The starting design is a 117-residue nanobody (VHH) set against a patch of helices, strands and loops on the putative uridine kinase C227.14 of Schizosaccharomyces pombe. All structures and binding effects described here are computed, not measured.

Target sequence: MALQVDAPDVSSYDELYNRAVELLKHQQRVLIGLAGGPGSGKSTLCAILAKAWNERFGSEIVKIIPMDGFHYSLEELDRFDNPEKARALRGAEWTFDADLFYSLVRLMKKITDRELYAPSFDHAIGDPVVDDICVEPKNRILIFEGNYLLLNKPPWSDACKLYDIKAYLPVEHSVARARVAHRHLVSGLCATEEEAIERTDRNDMINLTFVEKNMVTPDIVLQQLRLKTVKTSSL

Starting nanobody: EVQLVESGGGLVQPGGSLTLSCAASGFTFDDTYLAWYRQAPGKKRELVALITWAGKTQYMDSVKGRFTISRDNAKNSVYLQMNSLRAEDTAVYYCAAVPEPKDYDTWGQGTLVTVSS

Co-folded model of the target and the binder:
Amino acid sequence: MALQVDAPDVSSYDELYNRAVELLKHQQRVLIGLAGGPGSGKSTLCAILAKAWNERFGSEIVKIIPMDGFHYSLEELDRFDNPEKARALRGAEWTFDADLFYSLVRLMKKITDRELYAPSFDHAIGDPVVDDICVEPKNRILIFEGNYLLLNKPPWSDACKLYDIKAYLPVEHSVARARVAHRHLVSGLCATEEEAIERTDRNDMINLTFVEKNMVTPDIVLQQLRLKTVKTSSL
Amino acid sequence: EVQLVESGGGLVQPGGSLTLSCAASGFTFDDTYLAWYRQAPGKKRELVALITWAGKTQYMDSVKGRFTISRDNAKNSVYLQMNSLRAEDTAVYYCAAVPEPKDYDTWGQGTLVTVSS
């Protein structure tokens, strides 16, 4: 009896990979802007793609730069006109440092021959960590991933002019809602299912709708990650 | 109006020290890397030192351990402390924001450092 296991089916993304590798024949670095709203699964997809593409290429050619490191810090949010609103709606477009993000995209495009750094987000402290992600010259494919990467609003839209490939991962609203509410509960952000659903509806689903209504046209619309059954040798 | 003004250069003997300063006006350094470049006569402009907005530093090999880049965002300034100077360090030194402010060439006039006995 052969064992069958489910594994991610990354072949649906071969067009994206092949376009990126073709560009590498003519330029040192390829920038991919990969957008999806809250609950789209973009972070999981990017992690799976980076692993698969690095294995296929034979080196660590792909580096992921999540947009979540570009949150304004809690201290910065406290200097807003309405700090309680800013904290409550953290995750909305205006709670991110879009100017810093655009500066880093320009930097990563311009300088390819030395180590550069991007911020990350530390969920344990709830704030960005400056210079935490190291981008090396060998990282020739950079995947920026986040909610607002394709937003048709400066400076996000200015960054769109710098991506070599603009990719979008759509998600059905009921799927997104369920995923986000579950995440709020298991992360401890919300104590009850009722609180998690309410927060999701008043914040994350509004942000998802905002992205869907205000984005530039992507070069590629991605499919949700699917599993495929693979056979293993019996012992 | 975006301007970068370098200062602190001069004539110094081998083994001496200088501190270069660069002040920006018309924009702030907050969201940029900062760099010092130099250009000796007849040579290409080369990167000497780079500092991230949070303070991580990189140096060209020939100046490591002798030069220190630093930034003071409150004063909108970047500095280069140059110690143990050698004749090969003779050049015009330029500061830069990386990436440059939108739609501007940010090269200043530079400041001349001459190292000779």

Numbering is sequential along each chain rather than by an antibody scheme, and mutations always refer to the binder.

In the binder's CDR1, Asp31 rests on target Leu100, while Tyr33 lies against target Leu107 and Leu116. In CDR2, Thr52 hydrogen-bonds to target Asp131 and Trp53 leans on target Leu100. CDR3 runs along the target helix bearing Ser103, Arg106 and Leu107, with binder Glu100 forming a salt bridge to target Lys110. Each variant is built from, and compared with, the best design so far, called the working design.

## Variant 1

Q: Binder Gly55, in CDR2, only grazes target Asp131. What is the net effect of Gly55→Arg on binding?

A: A predicted net loss. The variant cannot be placed reliably on the target, so contacts offer no explanation. The loop may need glycine's flexibility here.

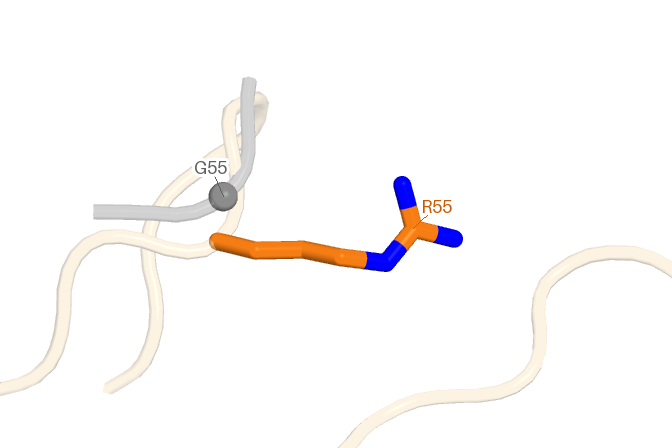
Gly55→Arg, with the old residue in gray and the new in orange; target residues, blue in other close-ups, are too distant to appear. In every panel, a dashed line is a polar contact in that particular model; a bond that most other predictions lack is treated as absent in the text.

## Variant 2

Q: In CDR3, binder Val98 rests on target Leu107 and Ile111, and binder Pro99 on target Ser103, Arg106 and Leu107. How do Val98→Ile and Pro99→Trp change affinity?

A: They are predicted to lower it greatly. No dependable bound structure emerges. Tryptophan may be too bulky against the helix, but the two mutations cannot be judged separately.

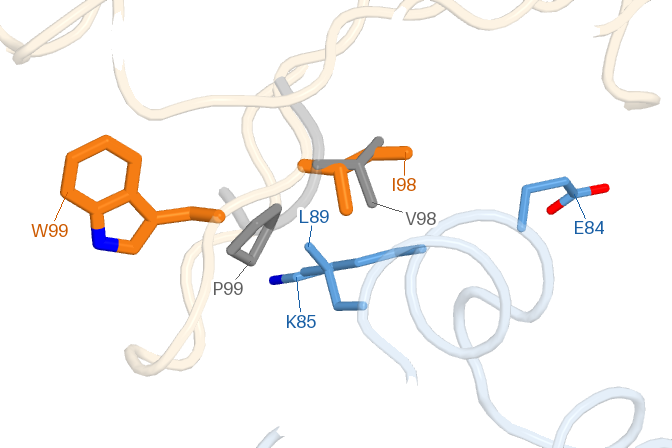
Val98→Ile and Pro99→Trp, with the old binder overlaid on the new pose near target Glu84, Lys85 and Leu89.

## Variant 3

Q: The same two binder residues, both touching target Leu107, now undergo Val98→Met and Pro99→Ile. Does the nanobody bind more or less avidly?

A: Far less avidly, by prediction, and its placement is again uncertain. Both variants remove Pro99, suggesting that its rigid ring shapes CDR3, although position 98 changes each time too.

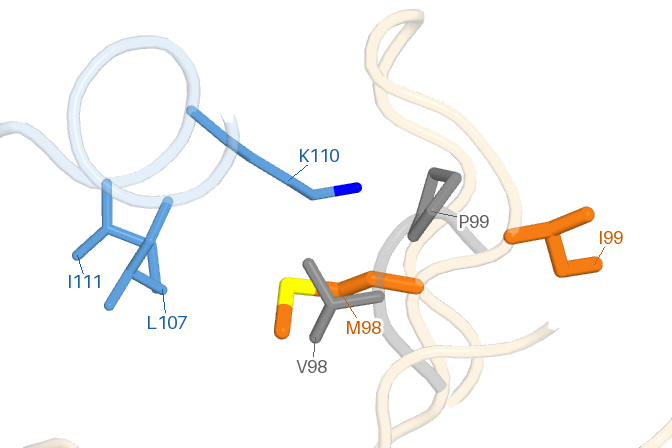
Val98→Met and Pro99→Ile, with the old binder overlaid on the new pose near target Leu107, Lys110 and Ile111.

## Variant 4

Q: Binder Val98 contacts target Leu107 and Ile111, while binder Lys102, also in CDR3, brushes target Arg106 and Asp158. What is the net effect of Val98→Leu with Lys102→Gly?

A: A large predicted gain in binding, and both mutations enter the working design. Leu98 only skims target Leu107, but the Gly102 backbone hydrogen-bonds to target Arg106, and binder Asp105 gains a salt bridge to target Lys110. Removing a positive charge may let the loop settle against this basic patch, though neither mutation is tested alone.

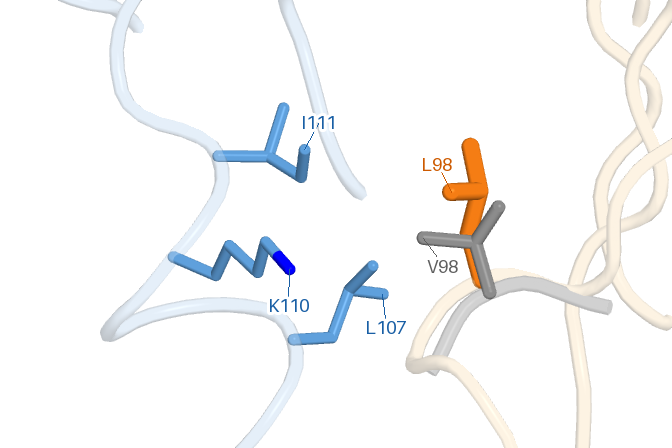
Val98→Leu beside target Leu107, Lys110 and Ile111.

## Variant 5

Q: Binder Ala54, in CDR2, sits against target Val130 and Asp131, with a hydrogen bond from its backbone to the latter. How does Ala54→Asn change affinity?

A: It probably lowers it, according to the model. Asn54 still touches Val130 but loses the contact and bond with Asp131, while binder Lys56 picks up a bond to that residue's backbone. The larger side chain may push the loop out of position.

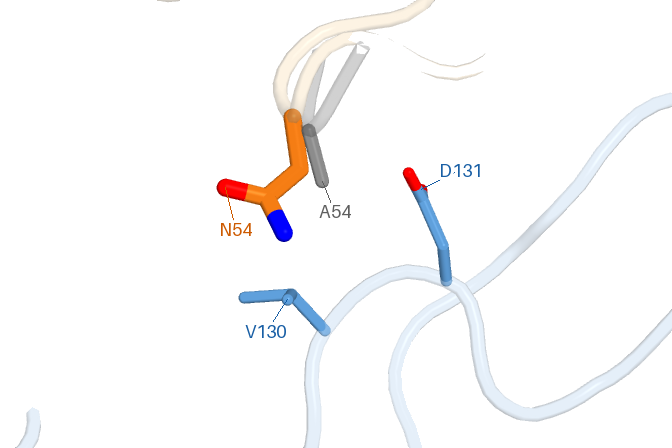
Ala54→Asn beside target Val130 and Asp131.

## Variant 6

Q: Binder Leu50, in CDR2, scarcely reaches target Arg114, and the backbone of binder Gly102 bonds to target Arg106. After Leu50→His and Gly102→Lys, is binding more or less avid?

A: Much less avid, the prediction suggests, with no trustworthy pose to inspect. Restoring lysine may disturb CDR3's fit, and the more polar histidine may carry its own cost.

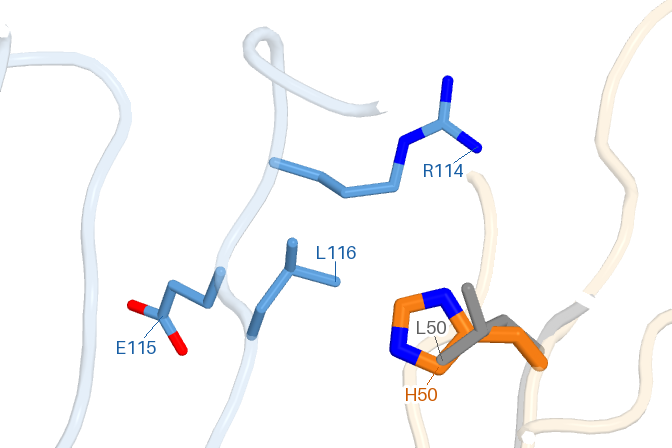
Leu50→His near target Arg114, Glu115 and Leu116.

## Variant 7

Q: Binder Lys56, in CDR2, lies along target Tyr117 and Asp131, and binder Gly102 bonds to target Arg106. What is the net effect of Lys56→Tyr with Gly102→Lys?

A: A large computed loss in binding, with the interface left unresolved. This second setback involving Lys102 fits a preference for glycine there, but the tyrosine could also be responsible.

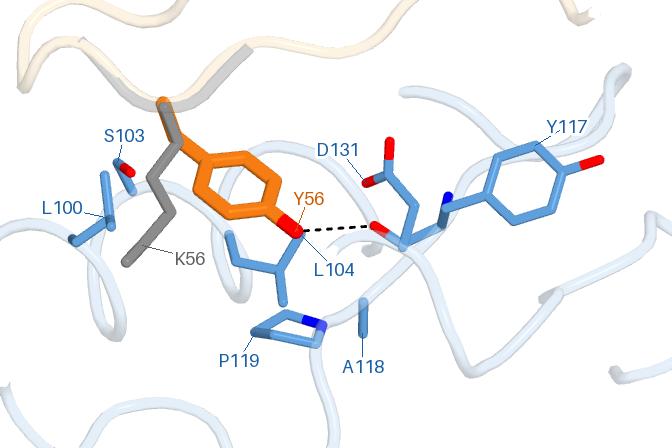
Lys56→Tyr, with the old binder overlaid on the new pose, among target residues including Leu100, Tyr117, Pro119 and Asp131.

## Variant 8

Q: Binder Thr52, in CDR2, hydrogen-bonds to target Asp131. How does Thr52→Arg change affinity?

A: Predicted affinity falls sharply, and no reliable arrangement is found. Arginine complements aspartate in charge, but it may be too long for a place where threonine already reaches its partner.

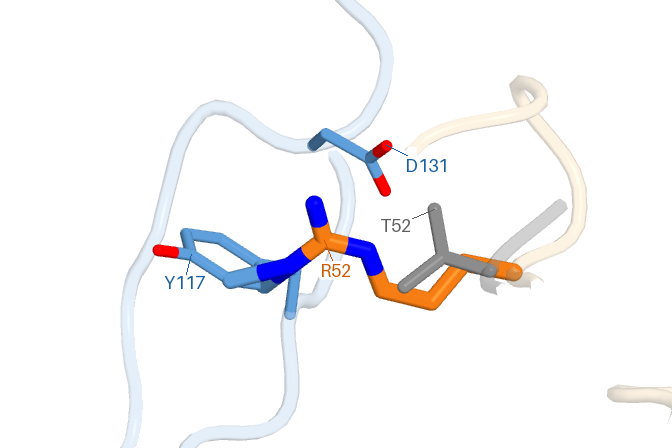
Thr52→Arg beside target Tyr117 and Asp131.

## Variant 9

Q: Binder Asp31, in CDR1, touches target Leu100 and bonds through its backbone to target Ser103. After Asp31→Trp, does the nanobody bind more or less avidly?

A: Less avidly, it seems from the model. Trp31 keeps those contacts, hydrogen-bonds to target Asp97 and touches target Asp99. Some contacts form elsewhere too, but binder Trp53 leaves target Leu100 and Leu104 for Val130, and binder Ala54 loses its bond to target Asp131. Fitting the large ring into CDR1 apparently comes at CDR2's expense.

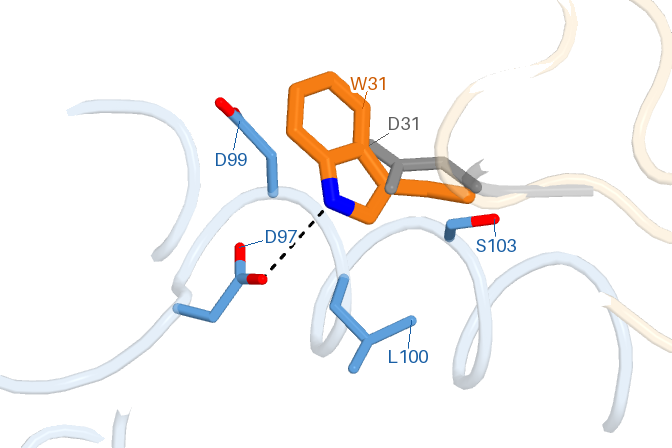
Asp31→Trp among target Asp97, Asp99, Leu100 and Ser103.

## Variant 10

Q: Binder Ala54 still contacts target Val130 and Asp131. What is the net effect of Ala54→Gly?

A: A large gain in predicted binding, so Gly54 joins the working design. It gives up alanine's packing but keeps the backbone bond to Asp131. Binder Trp53 now reaches target Phe70, although binder Asp31 loses its bond to target Ser103. Dropping the methyl group probably lets the neighboring tryptophan seat more fully, which also fits the poorer result with the larger asparagine.

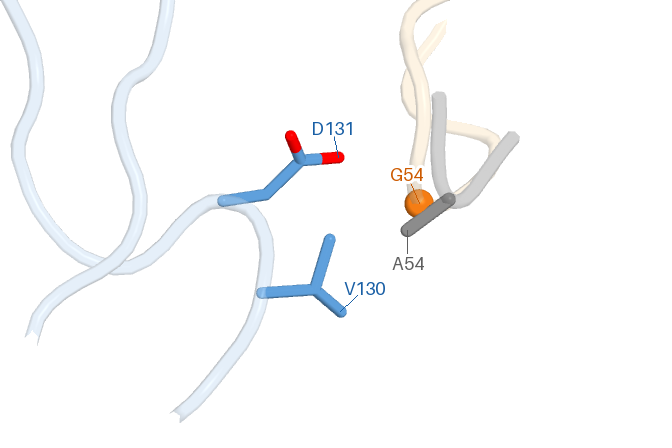
Ala54→Gly beside target Val130 and Asp131.

## Variant 11

Q: Binder Thr32, in CDR1, has no consistent target contact, and binder Gly55 just brushes target Asp131. How do Thr32→Pro and Gly55→Asn change affinity?

A: They are expected to lower it substantially. Pro32 meets target Leu100 and Ser103, while Asn55 stays peripheral. Binder Asp31 leaves target Leu100 to bond with Ser103 and Arg106, and binder Leu47 loses target Arg114. Adding a proline or removing a glycine could each distort a loop enough to outweigh the new contacts.

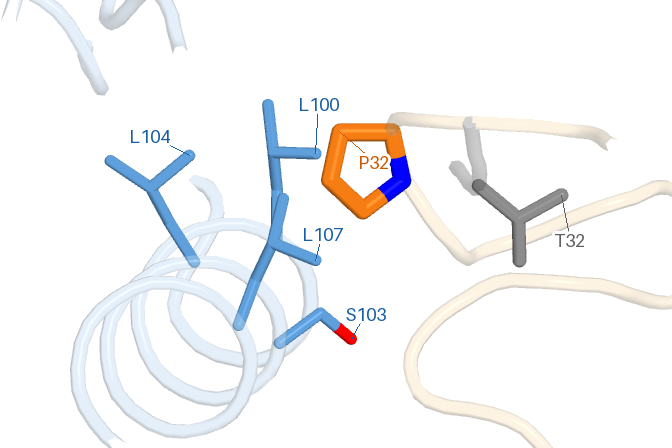
Thr32→Pro near target Leu100, Ser103, Leu104 and Leu107.

## Variant 12

Q: Binder Trp53 nestles among target Phe70, Leu100, Leu104 and Pro119, and binder Gly54 bonds to target Asp131. After Trp53→Ile and Gly54→Arg, is binding more or less avid?

A: Far less avid in the prediction. Ile53 trades that hydrophobic cluster for target Val130. Arg54 keeps the backbone bond and rests on target Val130 and Asp131, while binder Asp31 loses target Leu100. Vacating the cluster is a likely cost, though bulk at position 54 may contribute.

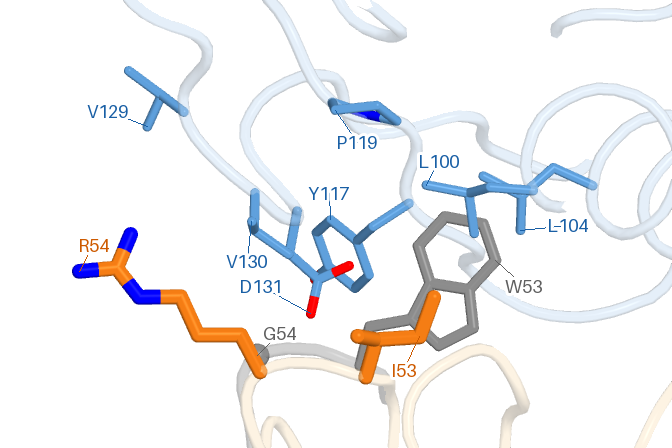
Trp53→Ile and Gly54→Arg among target residues including Leu100, Leu104, Pro119, Val130 and Asp131.

## Variant 13

Q: Binder Thr32 lacks a regular partner, whereas binder Lys56 lies against target Tyr117 and Asp131. What is the net effect of Thr32→Asn with Lys56→Ile?

A: A large predicted loss in binding, without a credible bound structure. Lysine's long, positively tipped chain plausibly suits an aromatic ring beside an acid, but neither of its replacements is tested alone.

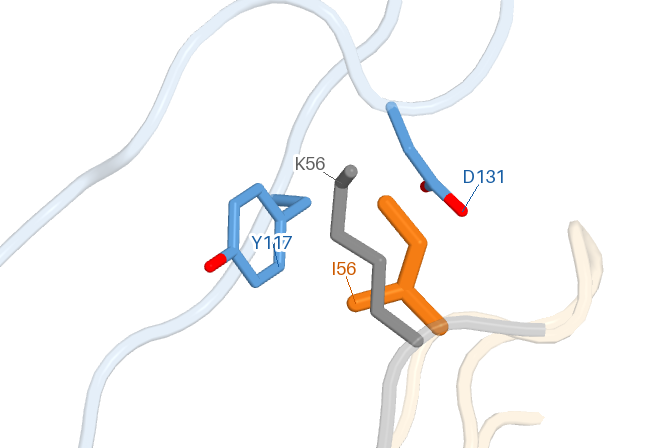
Lys56→Ile beside target Tyr117 and Asp131.

## Variant 14

Q: Binder Tyr33, in CDR1, presses on target Leu107 and Leu116 and hydrogen-bonds to the backbone of target Tyr117. How does Tyr33→His change affinity?

A: Computed affinity drops steeply, and the new contacts cannot be assigned with confidence. Histidine, shorter and more polar, probably cannot both cover the leucines and reach the strand's backbone.

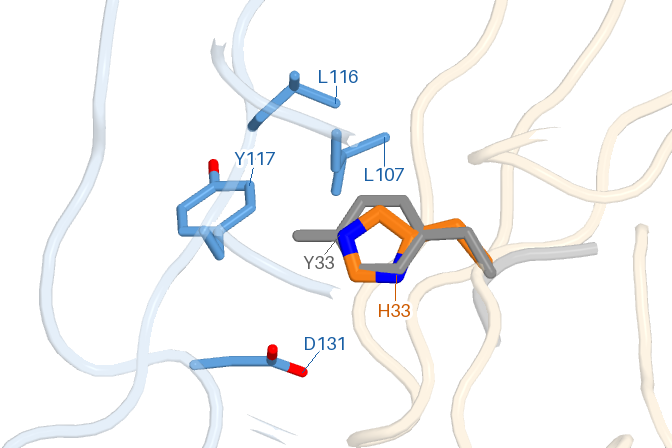
Tyr33→His near target Leu107, Leu116, Tyr117 and Asp131.

## Variant 15

Q: Binder Asp31 rests on target Leu100, close to the like-charged target Asp97, while binder Thr32 makes no lasting contact. After Asp31→His and Thr32→His, does the nanobody bind more or less avidly?

A: More avidly, by prediction, and the working design takes both. His31 touches target Asp99 and Leu100, and its backbone bonds to target Ser103. His32 finds no steady partner. His31 may relieve charge repulsion without tryptophan's bulk, though a contribution from His32 cannot be excluded.

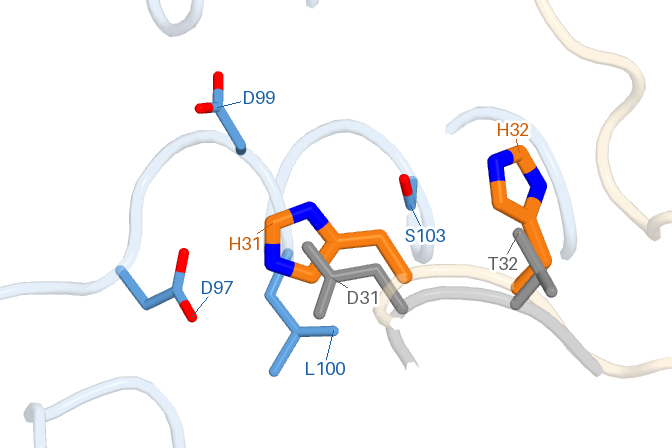
Asp31→His and Thr32→His near target Asp97, Asp99, Leu100 and Ser103.

## Variant 16

Q: Binder Asp30, in CDR1, lightly touches target Leu100. What is the net effect of Asp30→Arg?

A: A slight predicted gain in binding, and the mutation is kept. Arg30 forms a salt bridge with target Asp97. The benefit may be small because water competes for charged groups at the edge of an interface.

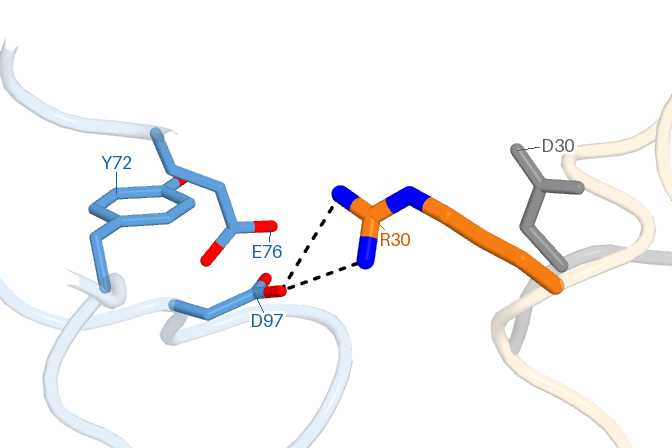
Asp30→Arg near target Tyr72, Glu76 and Asp97.

## Variant 17

Q: Binder Thr52 still hydrogen-bonds to target Asp131. With Gly54 and the revised CDR1 in place, how does Thr52→Arg change affinity?

A: It again lowers predicted affinity greatly. This time Arg52 is seen lying on target Tyr117 and forming a salt bridge with Asp131. However, binder Trp53 loses target Pro119, binder Gly54 loses its bond to Asp131, and binder Lys56 loses Tyr117. The salt bridge seemingly cannot repay the disruption of its neighbors.

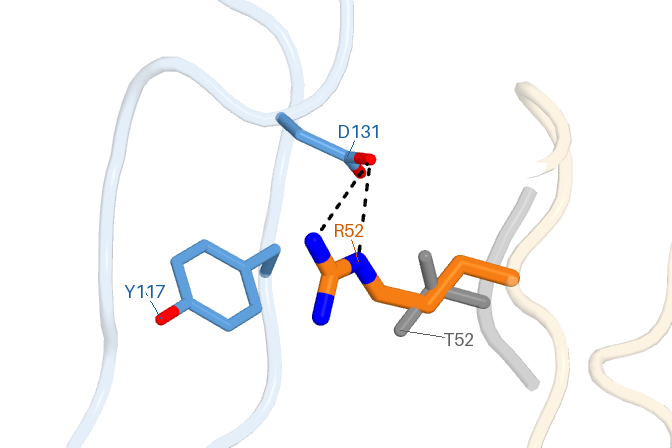
Thr52→Arg with target Tyr117 and Asp131.

## The final design

The best design overall is variant 16, which carries Asp30→Arg, Asp31→His, Thr32→His, Ala54→Gly, Val98→Leu and Lys102→Gly. It is predicted to bind far better than the start, and its interface is modelled with confidence.

Final nanobody: EVQLVESGGGLVQPGGSLTLSCAASGFTFRHHYLAWYRQAPGKKRELVALITWGGKTQYMDSVKGRFTISRDNAKNSVYLQMNSLRAEDTAVYYCAALPEPGDYDTWGQGTLVTVSS

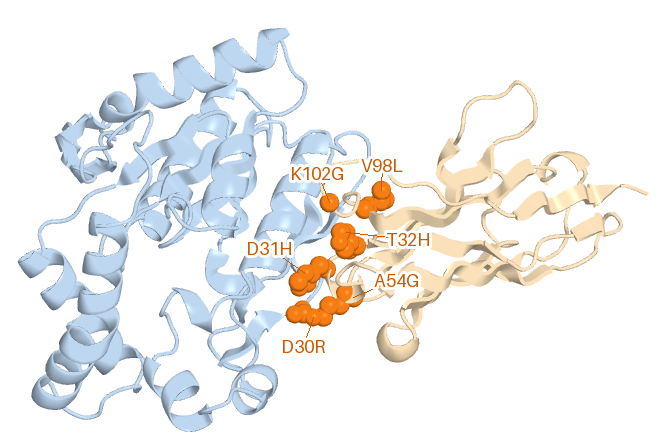
The final complex, with the target in pale blue, the binder in pale orange and the side chains that differ from the start as orange spheres.

## What this target wants

The predictions favor a hydrophobic center built on two aromatic binder residues. Tyr33 covers target Leu107 and Leu116 while bonding to the Tyr117 backbone, and Trp53 sits among target Phe70, Leu100, Leu104 and Pro119. Alongside them, binder Pro99 lies against the helix and binder Leu98 meets target Ile111.

Around target Asp131, they favor a compact CDR2, with a short hydrogen-bonding threonine at 52, glycines at 54 and 55, and lysine at 56. At the edges, they favor complementary charge. Binder Arg30 and His31 face target Asp97 and Asp99, while binder Glu100, Asp105 and the Gly102 backbone engage target Arg106 and Lys110.

The predictions argue against larger side chains at binder positions 52, 54 and 55, tryptophan at 31 and histidine at 33. On the less direct evidence of paired mutations, they also discourage replacing Trp53, Lys56 or Pro99, or returning lysine to 102. A new contact appears worthwhile mainly when it leaves Trp53 and the bonds to target Asp131 in place.